Designing a minibinder for an anti-sigma factor antagonist

The target is an anti-sigma factor antagonist from Thermomonosporaceae.

Target sequence: MPLTLEHRCDHDLAVVVLAGEIDVATSAGLREDLARLVASGARHLILDLGAVAFIDSSGLSVLLSFHHHLRGRHGSIVLAAVNQRIREVLRVTQLTRVFPIYGTADVAVQAHHATRTGPDTAPAPPRDRDRDRDVN

Starting binder: MSPEEVAEEILKEGIKRLREFLKKRVPDPKRAERIAKKMERKAEKNIGEIAKKYPDDEEYMRVLIAILLLKYPMAELRR

All structures here are computed, so every effect on binding is a prediction rather than a measurement.

1. What does Arg17Thr do in the binder's first helix? It is predicted to weaken binding, so the starting design remains the baseline, the best version so far. Arg17 only grazes target Gln94, and a shorter threonine may lose even that reach, though the variant cannot be placed reliably on the target.

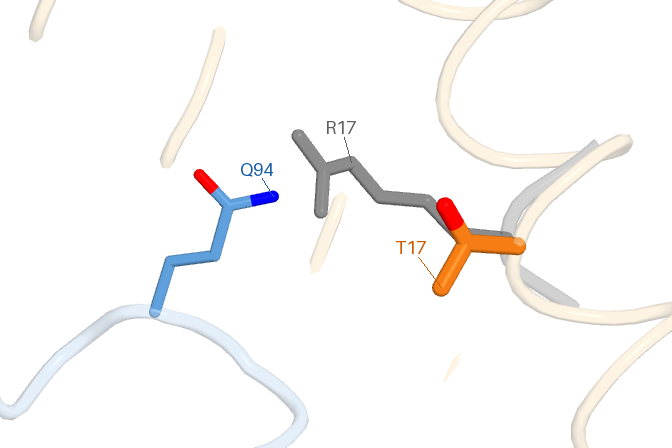
Arg17Thr overlaid on the baseline pose near target Gln94, with the old side chain gray, the new one orange and the target's residues blue. The close-ups each come from a single predicted structure, whose polar contacts are dashed; the text follows the consensus of the predictions, so the two can differ.

2. How do Glu58Tyr and Ile67Phe fare in the third helix? The pair comes out behind in the prediction. Glu58 has no stable contact, whereas Ile67 rests against target Ser57, Leu60 and Thr93. A rigid ring might crowd that site, but the new pose is uncertain and neither replacement is tested alone.

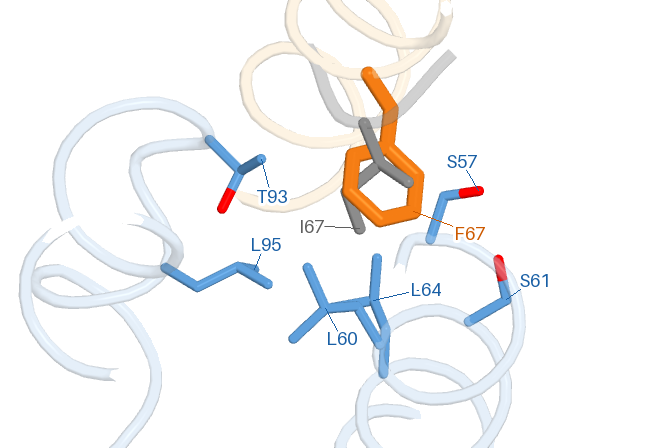
Ile67Phe among target Ser57, Leu60, Leu64 and Thr93.

3. What about Asp57Lys, in a binder loop, with Arg78Pro in the third helix? Together they are predicted to weaken binding. Asp57 hydrogen-bonds to target His68, while Arg78 meets target Phe54 and forms a backbone hydrogen bond with target Arg85. Reversing a charge and adding a helix-breaking proline could disturb both sites, although no dependable pose shows this.

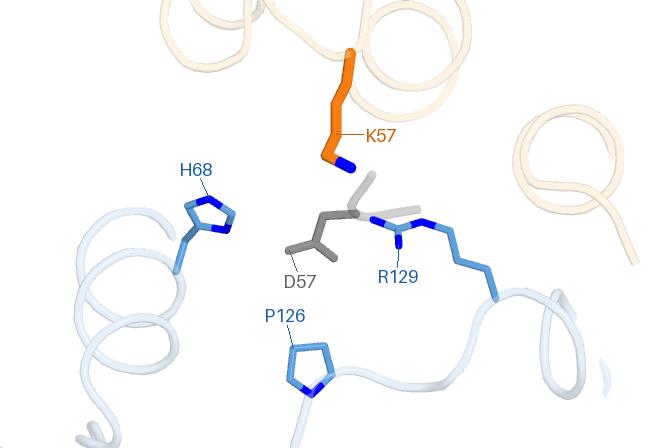
Asp57Lys overlaid on the baseline pose near target His68.

4. What happens with Asp57Lys alone? It also comes out behind in the prediction, so the proline is not needed for a loss. The variant's placement is unresolved, but lysine cannot accept a hydrogen bond from target His68 as aspartate can.

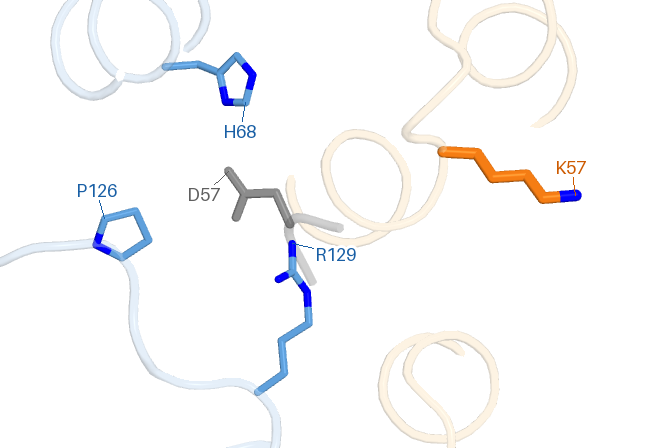
Asp57Lys on the baseline pose, with target His68, Pro126 and Arg129.

5. How does Asp57Gln do alongside Arg62Lys in the third helix? This combination is predicted to weaken binding. Glutamine removes the negative charge beside target His68, and lysine shortens a side chain that just brushes target Gln94. With no trustworthy pose, either could be responsible.

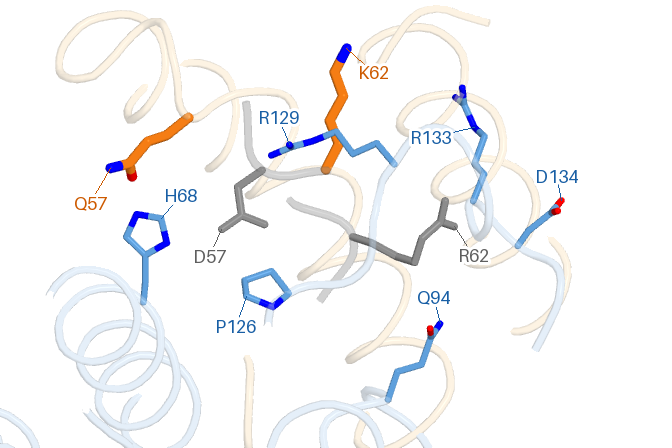
Asp57Gln and Arg62Lys overlaid on the baseline pose, with target His68 and Gln94.

6. What is the effect of Arg62Gly? The variant falls behind in the prediction. Its contacts are uncertain, and Arg62 has only a glancing touch with target Gln94 to lose. Flexible glycine may instead loosen the third helix, which carries much of the interface.

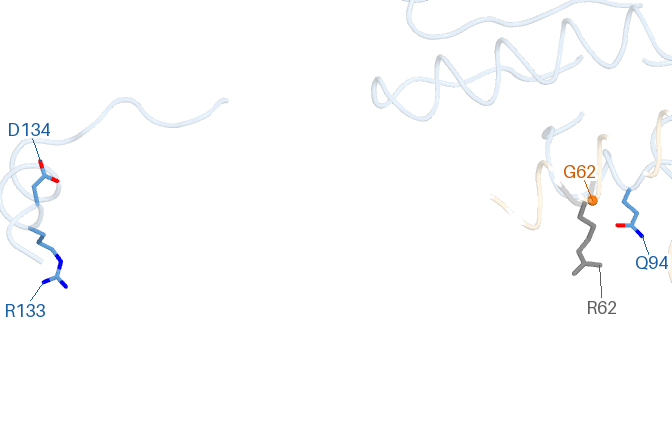
Arg62Gly with target Gln94, Arg133 and Asp134.

7. Where do Asp57Glu, Met74Phe and Arg78Asp leave the design? They put it behind in the prediction. In the baseline, these positions touch target His68, Asp56 and Phe54, respectively. The replacements lengthen the loop's acid and add a ring and a charge reversal late in the third helix. No clear pose emerges to separate their effects.

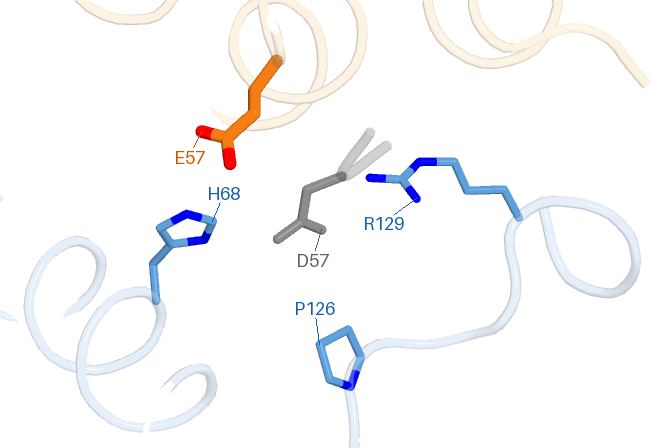
Asp57Glu overlaid on the baseline pose near target His68.

8. Do Glu58Ile and Glu59Asp, early in the third helix, make a difference? They are predicted to weaken binding, leaving the starting design as the baseline. Glu58 has no lasting partner, and Glu59 only skims target Arg97 and Val98. A shorter acid might reach that arginine less easily, but faint old contacts and unreliable new ones explain little.

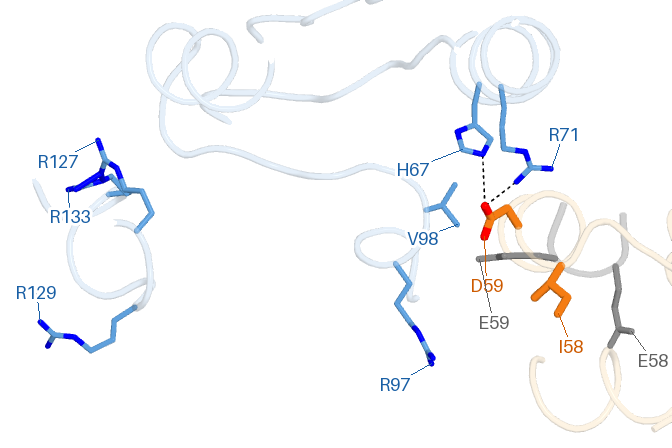
Glu58Ile and Glu59Asp with target His67, Arg71, Arg97 and Val98.

9. What follows from Val63Leu and Ala66Asn in the third helix? They are predicted to strengthen binding greatly, and both enter the baseline. Leu63 keeps valine's contacts with target Leu64 and Leu95 and extends to Gln94 and Val98. Asn66 still touches target Thr93, adding hydrogen bonds to its backbone and to target Gln94. Fuller hydrophobic packing beside new polar bonds plausibly explains the gain, though neither replacement can claim it alone.

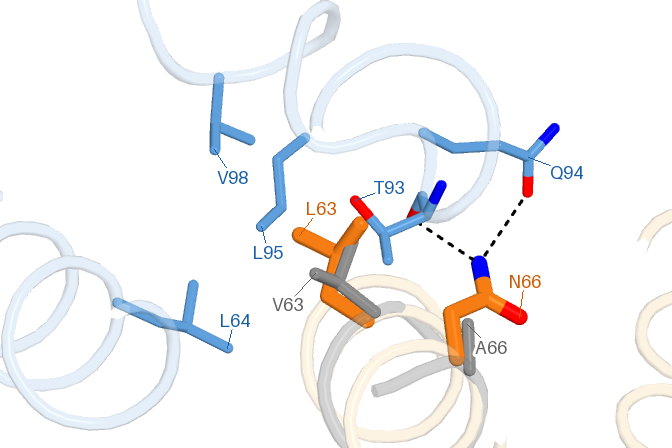
Val63Leu and Ala66Asn with target Leu64, Thr93, Gln94, Leu95 and Val98.

10. How does Leu18Phe fare in the first helix? It comes out ahead in the prediction and is carried forward. Leucine makes no consistent contact, while phenylalanine lies against target Val92 and Thr93. The larger ring appears to span a gap to their methyl groups. Meanwhile, binder Leu70 trades contact with target Val92 for Ser57.

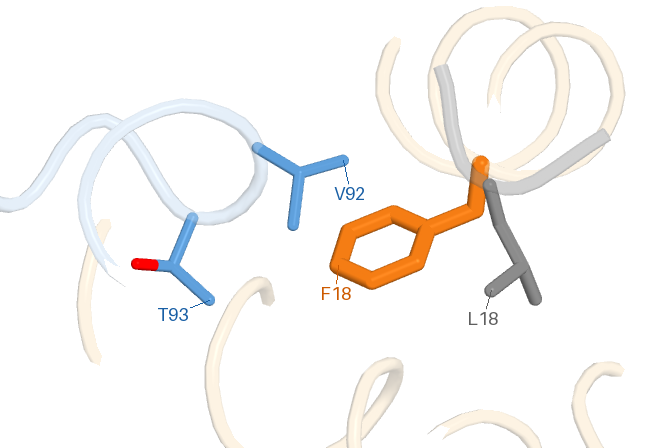
Leu18Phe beside target Val92 and Thr93.

11. What do the nearby replacements Arg17Tyr and Phe21Leu bring? They are predicted to weaken binding sharply and are dropped. In this baseline, Arg17 hydrogen-bonds to the backbone of target Val92 and touches Gln94. Both new side chains contact Val92, but that hydrogen bond disappears, as does the one from binder Asn66 to target Gln94. Packing alone seems a poor substitute for these polar links.

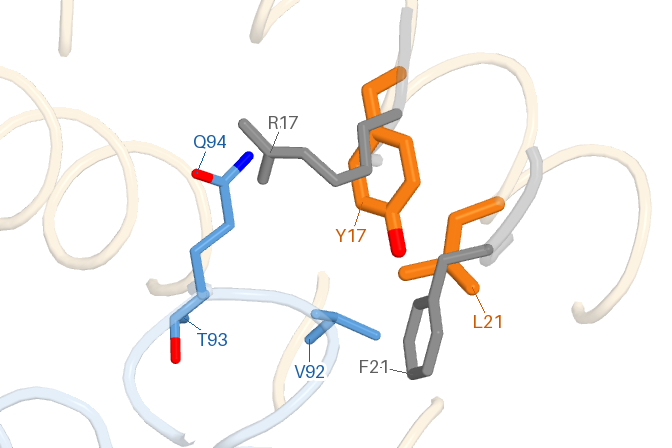
Arg17Tyr and Phe21Leu with target Val92, Thr93 and Gln94.

12. How does the design respond to Arg17Ser, Asp57Glu and Asn66Lys? It lands far behind in the prediction, and the baseline stands. Short Ser17 loses arginine's hold on target Val92 and Gln94. Lys66 touches target Thr93 and Gln94 without asparagine's hydrogen bonds. Glu57 exchanges the baseline's salt bridge to target Arg71 for a hydrogen bond to His68. The bonds lost around target Thr93 are a likely cause, though not an isolated one.

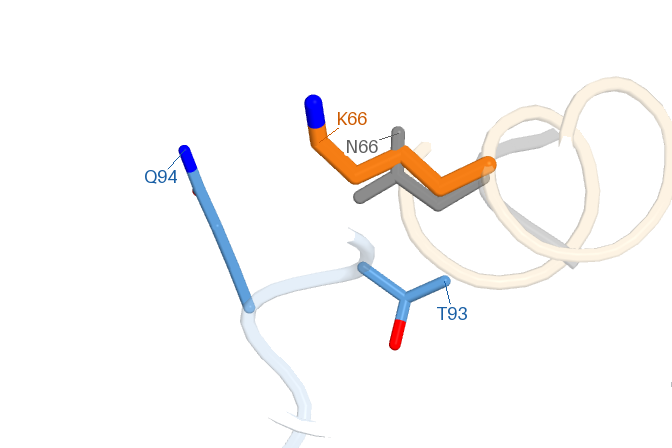
Asn66Lys beside target Thr93 and Gln94.

13. What comes of Ala32Val in the second helix, with Pro73Ala and Met74Glu in the third? The set is predicted to strengthen binding, and all three join the baseline. Glu74 gives up methionine's contacts with target Phe54 and Val89 but hydrogen-bonds to the side chain and backbone of target Ser57, despite the like charge of target Asp56 nearby. Binder positions 32 and 73 have no steady contact before or after, yet removing proline may stabilize the helix, so credit could be shared.

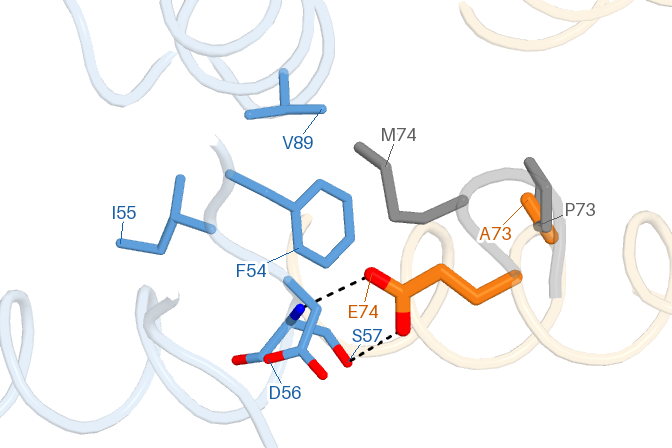
Met74Glu and Pro73Ala with target Phe54, Asp56, Ser57 and Val89.

14. Does Val6Lys, early in the first helix, matter? Predicted binding is essentially unchanged, and the baseline keeps valine. Neither side chain engages the target consistently, which probably explains why the added charge is tolerated.

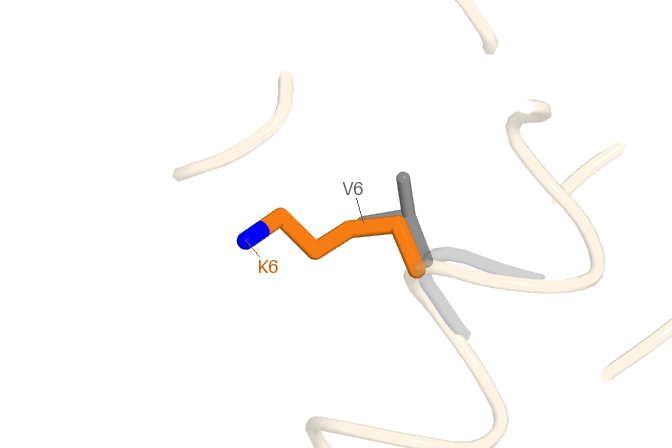
Val6Lys, with no target residue close enough to draw.

15. What if Val6Lys comes with Phe21Tyr and Leu77Met? The variant comes out about level in the prediction and is not adopted. Tyr21 meets target Val89 and Val92 just as phenylalanine does, suggesting that either ring serves. Binder positions 6 and 77, the latter in the third helix, remain without stable partners.

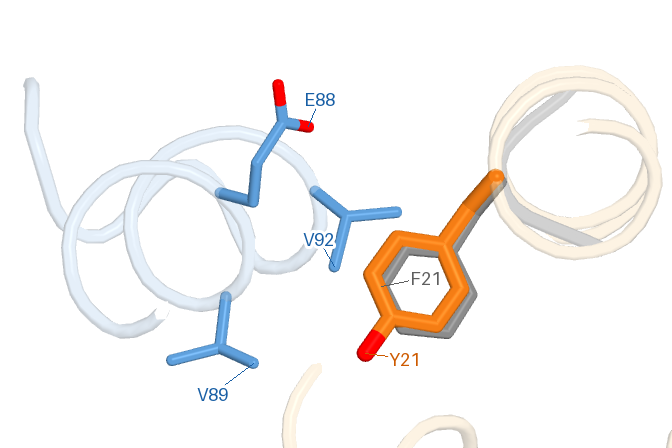
Phe21Tyr beside target Glu88, Val89 and Val92.

16. How do Ile67Met and Glu74Leu compare with the baseline? They are predicted to weaken binding. Met67 retains contact with target Leu60, Ser61 and Leu64 but loses Ser57 and Leu95. Leu74 sits against target Phe54 and Asp56, yet its nonpolar side chain cannot hydrogen-bond to Ser57. These losses may outweigh any relief from charge repulsion.

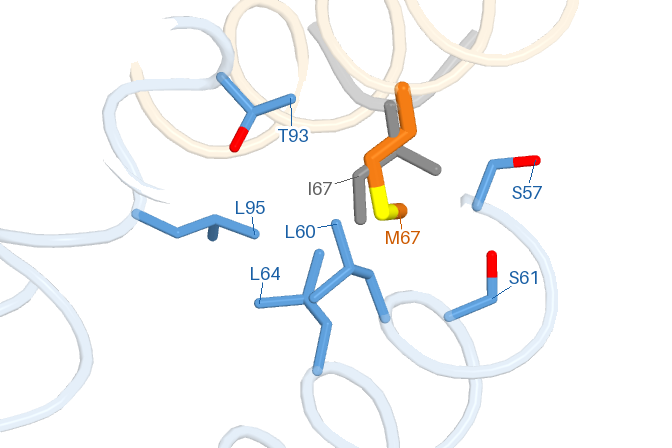
Ile67Met among target Ser57, Leu60, Ser61, Leu64 and Leu95.

The best design overall comes from trial 13 and is far ahead of the start in the prediction, with a confidently modeled interface. It carries Leu18Phe, Ala32Val, Val63Leu, Ala66Asn, Pro73Ala and Met74Glu.

Final binder: MSPEEVAEEILKEGIKRFREFLKKRVPDPKRVERIAKKMERKAEKNIGEIAKKYPDDEEYMRLLINILLLKYAEAELRR

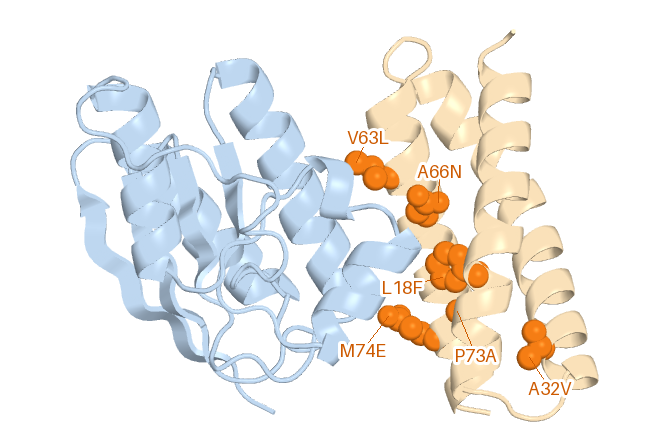
The final complex, with the target pale blue, the binder pale orange and side chains that differ from the start as orange spheres.

Against this target, the predictions favor hydrophobic packing bordered by hydrogen bonds. Branched aliphatic side chains, binder Leu63 and Ile67, cover the patch around target Leu64 and Leu95, while aromatic rings at binder positions 18 and 21 meet target Val92. Binder Arg17 and Asn66 supply hydrogen bonds along target Val92 to Gln94, and binder Glu74, which arrives together with Ala73, offers an acceptor to target Ser57.

The predictions disfavor threonine at binder position 17, lysine at 57 and glycine at 62. On evidence from combined replacements only, they also argue against phenylalanine or methionine at 67, and against giving up the hydrogen bonds at 66 and 74.